# Antibody substitutions against an RNA-binding S4 domain-containing protein

Target, an RNA-binding S4 domain-containing protein or one domain of it: MQYLEFDLDGDYIELNQLLKLAGIADSGGQGKAIVASGAVSVDGMQELRKTAKIRPGQLVQLDGVEIRVLAWNPDAEPDA

Starting antibody Fv: VH: QITLKESGPTLVKPTQTLTLTCTVSGFPLKKYVIHWIRQPPGKALEWLGVIYLKGRTKYNAAFMSRLTITKDNSKNQVVLTMNNMDPVDTATYYCARDQHYSDVLAYWGQGTLVTVSS VL: DIQMTQSPSSLSASVGDRVTITCKASQDVDDALAWYQQKPGKAPKLLIYDATSRNTGVPDRFSGSGYGTDFTFTISSLQPEDIATYFCQQYWATPFTFGQGTKLEIK

The predicted pose of the binder on its target:
């Protein structure tokens, strides 16, 4: 079981893009295909909407991976 | 008004290292994803790579051994470094802003032509 | 790498004509395909994304269709300001790759 955290700037991220940014899909299009296959749950419930809006506090799960989405404010962090 | 502008040398000799700077304005760099793309004269565009908000990068495997993308959020600058330049690397180089993590490039810089010759 | 084969390479048409440009991917790219317009000396402008969706502010005469490997871009009624090079891009897999373009001219 792999546990990942995703720091989200803003109100939401689309589910297919979250899968891309977490390294599960190479692209948003491949992310859509994964969601459509029925392999993804959000907060314990199967999610089939390819671009479902995922918000801070939500948990995204699929085979061998859990992604916790966290609120992030890059304006509060020092510039690098 | 969203603007990206590429700057750097327009002439580079073979084997030298190219350094290009993309300066952005109208949006804070730390909140957006930036790509680099080039277009050799008369040829198709070539995707070079991308830098994400926290500095993670992804590169085209064809260039990976000699390509580095970095950024300085305080200066709103993204820097492309490409080692061991060759005449085949002559191209117009663009930076572009990703929209909502989609790999869709709605905002491009004007481009800068880099010529590699003796 | 996914190769994008675009045709025709150049095209002349009259104002008011229906223009059709095709793009073929060497592998299935689902709907992860965009169309761009590039005028001489200018940066590319995004017209169509996800194969069929018009970007904000893009006129209704521009449309896209297709899924998988075969994609079509259409200008329903050519206008003088549509003189440009048009090209497709796949973003299914890295490296993202582009068609070589179709140069569109007015007769």
């Amino acid at each position: 079981m792999q546990y990942l955290e995703f720091d989200l700037d803003g109100d939401y991220i689309e589910l297919n893009q979250l899968l891309k940014l977490a390294g599960i899909a190479d692209s948003g299009g491949q992310g859509k295909a994964i969601v459509a296959s029925g392999a993804v749950s959000v907060d314990g419930m199967q999610e089939l909407r390819k671009t479902a809006k995922i918000r801070p506090g939500q948990l995204v799960q699929l085979d061998g991976v859990e992604i916790r989405v966290l609120a992030w404010n890059p304006d509060a962090e020092p510039d690098a | 008004q969203i603007t990206l502008k590429e700057s750097g040398p327009t002439l580079v000799k073979p084997t030298q290292t190219l350094t290009l700077t993309c300066t952005v304005s109208g949006f804070p760099l730390k909140k957006y994803v930036i790509h680099w793309i080039r277009q050799p004269p008369g040829k198709a565009l070539e995707w070079l790579g991308v830098i994400y908000l926290k500095g993670r990068t992804k590169y085209n495997a064809a260039f990976m051994s000699r390509l580095t993308i970095t950024k300085d959020n305080s200066k709103n600058q993204v820097v492309l470094t490409m080692n061991n330049m060759d005449p085949v690397d002559t191209a117009t180089y663009y930076c572009a802003r990703d929209q909502h993590y989609s790999d869709v490039l709605a905002y491009w810089g004007q481009g800068t032509l880099v010529t590699v010759s003796s | 790498d996914i190769q994008m084969t675009q045709s025709p390479s150049s095209l002349s048409a009259s104002v008011g004509d229906r223009v059709t440009i095709t793009c073929k991917a060497s592998q299935d790219v689902d709907d992860a395909l965009a169309w761009y317009q590039q005028k001489p000396g200018k940066a590319p402008k995004l017209l169509i994304y996800d194969a069929t969706s018009r970007n904000t502010g893009v006129p209704d005469r521009f449309s896209g269709s297709g899924y998988g490997t075969d994609f079509t871009f259409t200008i329903s009624s050519l206008q003088p300001e549509d003189i440009a090079t048009y090209f497709c891009q796949q973003y299914w897999a890295t490296p993202f790759t582009f068609g070589q373009g179709t140069k569109l001219e007015i007769k």

The site includes helical target residues Lys20, Leu21 and Gly28 to Gln30, with Lys32 nearby, a strand from Glu5 to Leu8, and loop residues Asp9, Ile13, Asp26, Ser27, Lys50 and Trp72. Binder residues carry H: (heavy) or L: (light) and are numbered sequentially along each chain; target residues have no prefix.

Every structure and effect described here comes from computational prediction, not measurement.

## Design 1: L:A93R

Problem: L:Ala93 grazes Asp26, Ser27 and Gln30. What is your call on L:A93R: keep, cut or indifferent?

Solution: Indifferent; predicted binding is flat. Arginine only skims the same residues, so the start remains the working design.

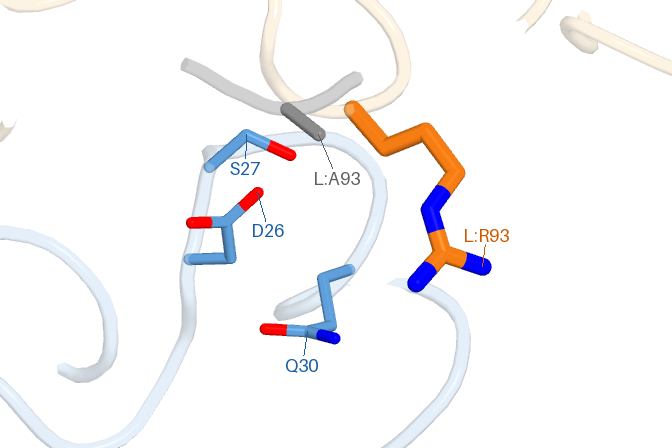
L:A93R, with the old side chain gray, the new one orange, and target Asp26, Ser27 and Gln30 blue. Throughout, dashed lines are the polar contacts of just the one model drawn; the text counts only contacts that most of the models share.

## Design 2: L:W92Y and L:A93N

Problem: L:Trp92 lies against Gly29, Gln30 and Ala33, its backbone hydrogen-bonding to Ser27 and Gln30; L:Ala93 makes little contact. What happens to affinity with L:W92Y and L:A93N?

Solution: Predicted affinity holds steady, and neither is kept. Tyrosine retains Gly29 packing and backbone bonds to both partners, which may suffice. Asparagine stays peripheral.

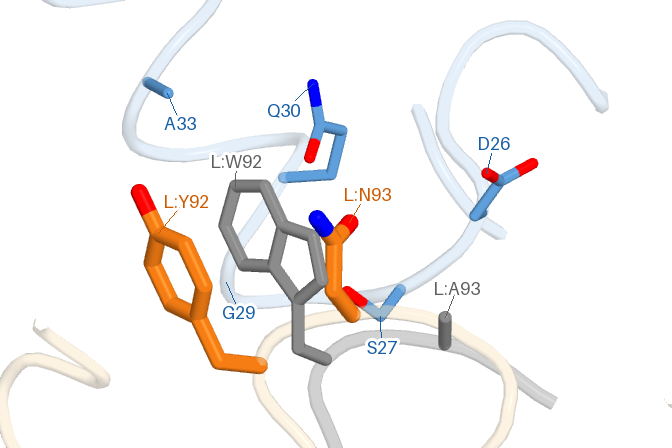
L:W92Y and L:A93N beside target Ser27, Gly29, Gln30 and Ala33.

## Design 3: L:D31S

Problem: L:Asp31 in CDR-L1 forms a salt bridge with Lys32. Does L:D31S make the binder less sticky?

Solution: No, it is predicted to be stickier and becomes the working design. Serine hardly reaches Lys32. Elsewhere, H:Lys31 gains Trp72 packing, while heavy-chain contacts with Pro74 and Asp75 disappear. These changes do not readily explain the gain.

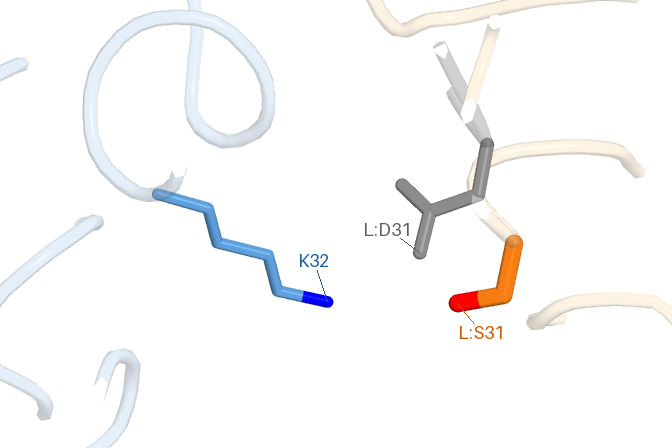
L:D31S beside target Lys32.

## Design 4: H:K31R and L:A32D

Problem: H:Lys31 touches Trp72 and pairs with Asp9; L:Ala32 has no stable contact. Statement: H:K31R with L:A32D would impair recognition. True?

Solution: Not true; modelled recognition improves greatly, and both are carried forward. H:Arg31 keeps Trp72 and hydrogen-bonds to the Asp7 backbone, while L:Asp32 forms a salt bridge with Lys32. Either new interaction could contribute.

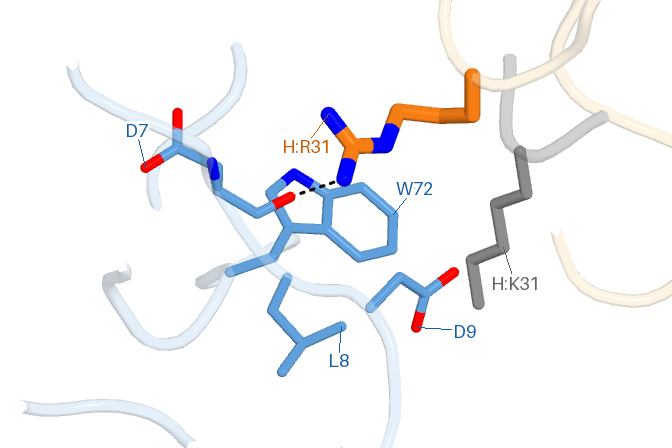
H:K31R with target Asp7, Asp9 and Trp72.

## Design 5: H:R31K

Problem: H:Arg31 in CDR-H1 contacts Trp72 and the Asp7 backbone. Would H:R31K outcompete the working design?

Solution: No, it is expected to lose. Lysine keeps Trp72 but drops the hydrogen bond, though that alone may not explain the result. With L:Asp32 present, this reversal favors arginine over lysine.

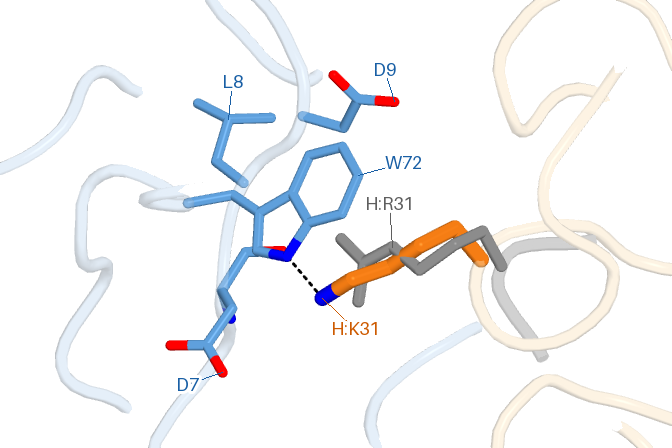
H:R31K with target Asp7, Asp9 and Trp72.

## Design 6: H:K54R

Problem: H:Lys54 in CDR-H2 has no lasting target contact in the working design. Would ordering H:K54R give you a better binder?

Solution: No, a worse one is predicted. Arginine merely brushes Glu5, while H:Tyr101, H:Ser102 and L:Trp92 each lose a hydrogen bond. The larger group may disturb how the binder sits.

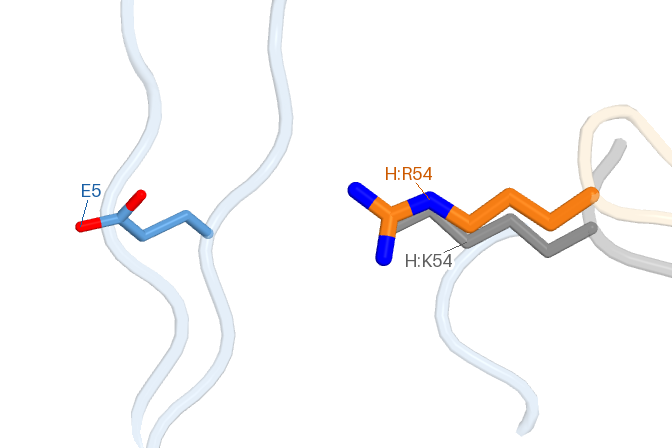
H:K54R near target Glu5.

## Design 7: H:R31D

Problem: H:Arg31 rests against Trp72 and bonds to the Asp7 backbone. Make a call on H:R31D: keep, cut or indifferent?

Solution: Indifferent; computed binding is about level, and arginine stays. Aspartate lies against Asp9 despite their like charges. New packing of H:Leu53 with Phe6 and H:His100 with Asp9 may compensate. Neither positive charge nor the Asp7 bond appears essential.

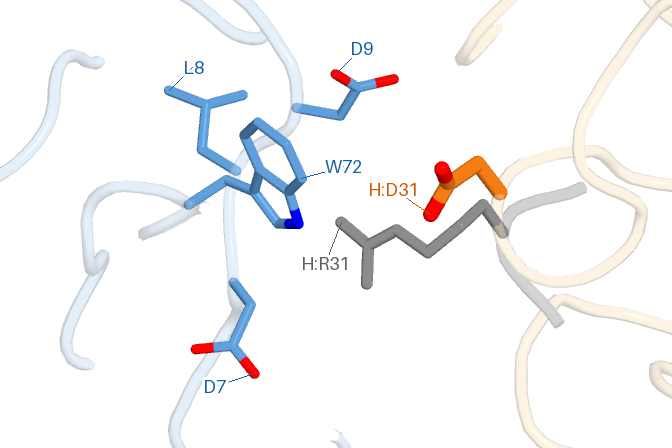
H:R31D with target Asp7, Asp9 and Trp72.

## Design 8: H:K54V and H:D103Y

Problem: H:Lys54 has no regular partner. H:Asp103 in CDR-H3 pairs with Lys20, touches Ser27 and bonds to the Gly28 backbone. How does affinity respond to H:K54V with H:D103Y?

Solution: Predicted affinity falls sharply. Tyrosine reaches the Ala25 and Ser27 backbones but cannot balance the charge on Lys20; valine grazes Leu4 and Ala22. Losing that salt bridge is a plausible cause, although the two substitutions' effects cannot be separated.

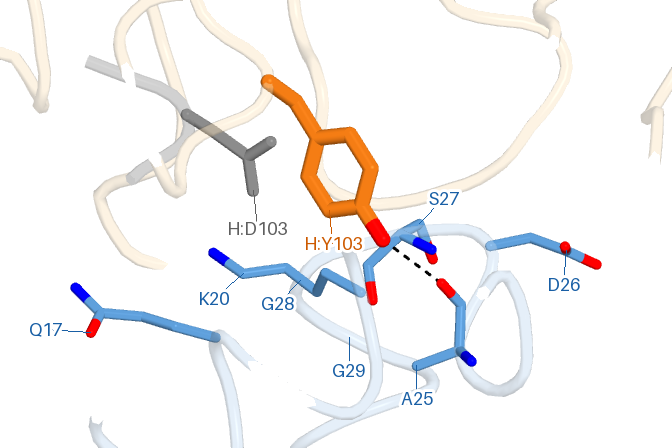
H:D103Y among target Lys20, Ala25, Asp26, Ser27 and Gly28.

## Design 9: H:R56Y

Problem: H:Arg56 in CDR-H2 pairs with Asp26, touches Gly23 and bonds to the Lys20 backbone. Is the H:R56Y variant less sticky?

Solution: Yes, less sticky in the prediction. Tyrosine bonds to the Lys20 and Leu21 backbones but gives up Asp26. H:Tyr52 also loses its Asp26 bond, and H:Tyr101 leaves Phe6 and Leu8, suggesting that the rigid ring shifts neighboring contacts.

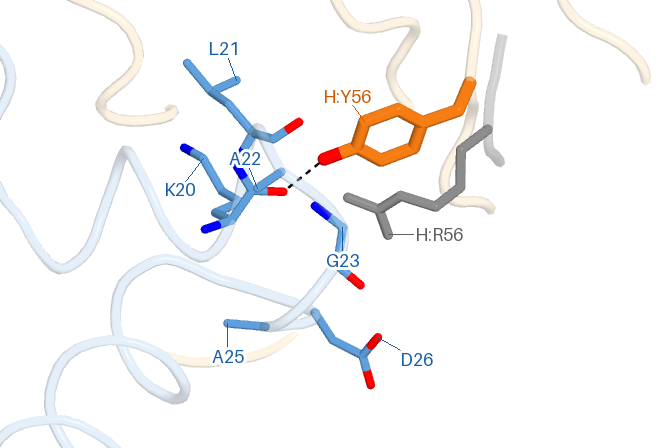
H:R56Y with target Lys20, Leu21, Gly23 and Asp26.

## Design 10: L:D30Y

Problem: L:Asp30 in CDR-L1 forms salt bridges with Lys32 and Lys50. True or false: L:D30Y would impair recognition?

Solution: True, modelled recognition suffers. Tyrosine finds no stable partner, and H:Tyr101 loses several contacts. A carboxylate probably suits these two lysines better than a neutral ring does.

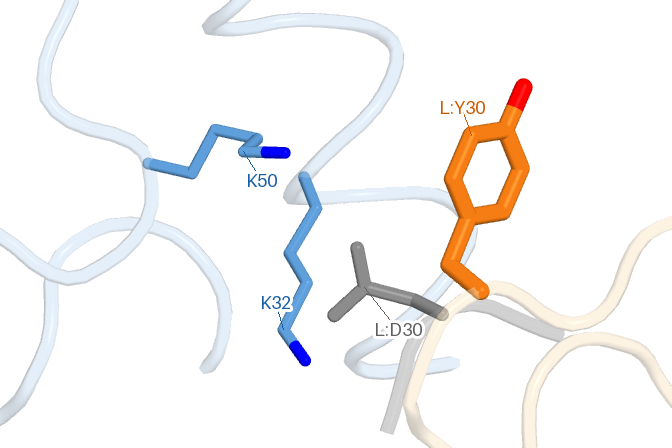
L:D30Y near target Lys32 and Lys50.

## Design 11: H:D103V and L:D32E

Problem: H:Asp103 pairs with Lys20 and contacts Ser27 and Gly28; L:Asp32 pairs with Lys32. Would H:D103V with L:D32E outcompete the working design?

Solution: No, it is predicted to lose by a wide margin. The modelled complex is too uncertain to assign contacts. Removing the charge beside Lys20 could be responsible, as could lengthening the light-chain acid.

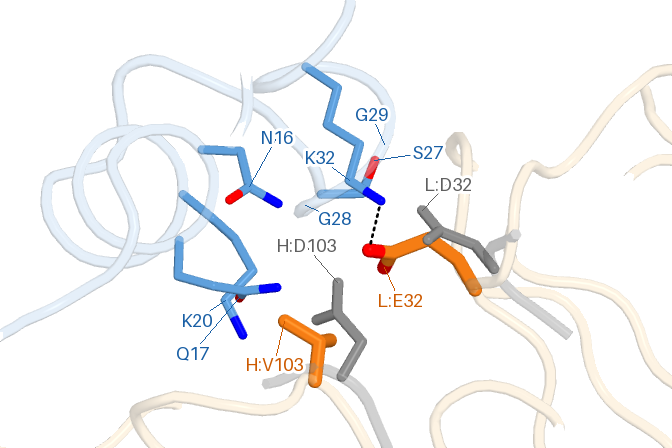
H:D103V and L:D32E with target Gln17, Lys20, Ser27 and Lys32.

## Design 12: H:R56D and H:K58N

Problem: H:Arg56 and H:Lys58 both form salt bridges with Asp26, and the arginine also contacts Lys20 and Gly23. Would ordering H:R56D with H:K58N get you a better binder?

Solution: No, an equivalent one is expected, so neither is kept. Aspartate makes no lasting contact, while asparagine bonds to the Asp26 backbone. These salt bridges seem dispensable, perhaps because the new bond offsets their loss.

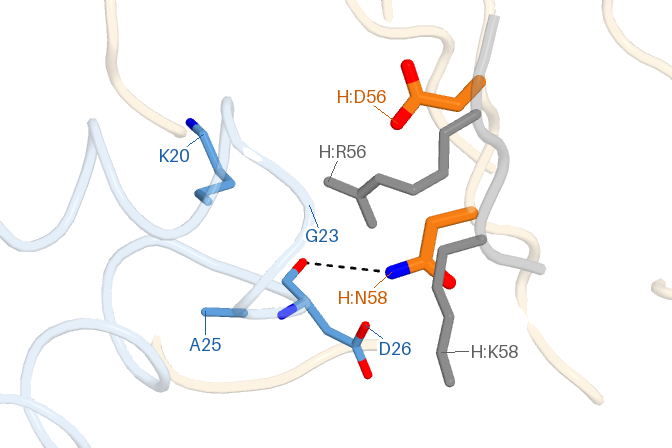
H:R56D and H:K58N with target Lys20, Gly23 and Asp26.

## Design 13: H:Y101M

Problem: H:Tyr101 in CDR-H3 nestles against Phe6, Leu8, Ile13 and Leu21, with hydrogen bonds to Asp9 and Lys20. Your call on H:Y101M: keep, cut or indifferent?

Solution: Indifferent; predicted binding barely moves, and tyrosine stays. Methionine contacts Leu8, Asp9, Ile13 and Leu21, suggesting that covering this hydrophobic patch matters more than having a ring.

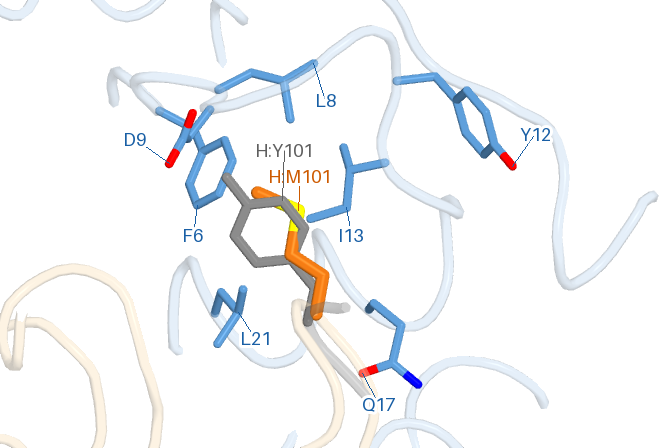
H:Y101M among target Phe6, Leu8, Asp9, Ile13 and Leu21.

## Design 14: H:K58Y and L:W92T

Problem: H:Lys58 pairs with Asp26, and L:Trp92 in CDR-L3 covers Gly29, Lys32 and Ala33. What happens to affinity with H:K58Y and L:W92T?

Solution: Computed affinity falls. Tyrosine hydrogen-bonds to Asp26, while threonine makes backbone bonds to Ser27 and Gly29 without replacing tryptophan's packing. Uncovering the helix may be the cost, though H:K58Y could share the blame.

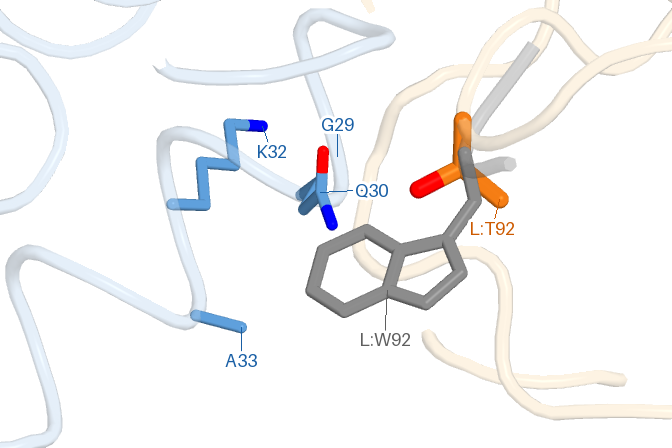
L:W92T beside target Gly29, Gln30, Lys32 and Ala33.

## Design 15: H:D98E

Problem: H:Asp98 in CDR-H3 makes no consistent target contact. Does H:D98E leave the binder less sticky?

Solution: No, it is predicted to be stickier and is kept. Glutamate forms a salt bridge with Lys20, probably because its extra methylene brings the charge within reach. H:Tyr52, H:Arg56 and H:His100 also gain contacts.

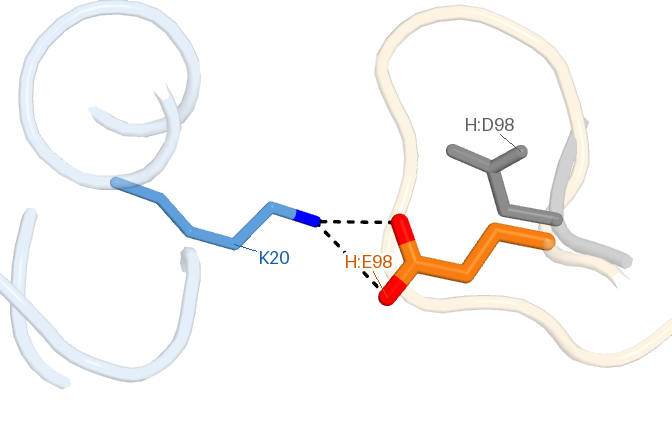
H:D98E beside target Lys20.

## The final design and what the target wants

The best design combines L:D31S, H:K31R, L:A32D and H:D98E. Its interface is confidently modelled, and its predicted binding is far better than the start's.

Final sequence: VH: QITLKESGPTLVKPTQTLTLTCTVSGFPLKRYVIHWIRQPPGKALEWLGVIYLKGRTKYNAAFMSRLTITKDNSKNQVVLTMNNMDPVDTATYYCAREQHYSDVLAYWGQGTLVTVSS VL: DIQMTQSPSSLSASVGDRVTITCKASQDVDSDLAWYQQKPGKAPKLLIYDATSRNTGVPDRFSGSGYGTDFTFTISSLQPEDIATYFCQQYWATPFTFGQGTKLEIK

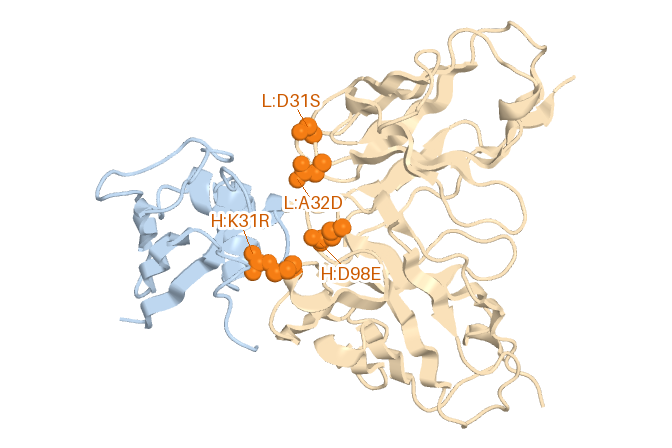
The final complex, with the target pale blue, the binder pale orange and side chains that differ from the start as orange spheres.

The predictions favor acids that reach the target's lysines: H:Glu98 and H:Asp103 at Lys20, L:Asp30 at Lys32 and Lys50, and L:Asp32 at Lys32. The evidence for H:Asp103 and L:Asp32 comes from paired substitutions. Placement matters, since serine does better than aspartate at L:31.

They also favor a large hydrophobic side chain, tyrosine or methionine, at H:101 over Leu8, Ile13 and Leu21, and probably an aromatic ring at L:92 against Gly29. Positive charge seems optional at H:31, H:56 and H:58.

The predictions argue against lysine at H:31, arginine at H:54, tyrosine at H:56 or L:30 and, less certainly, an uncharged residue at H:103 or a small one at L:92.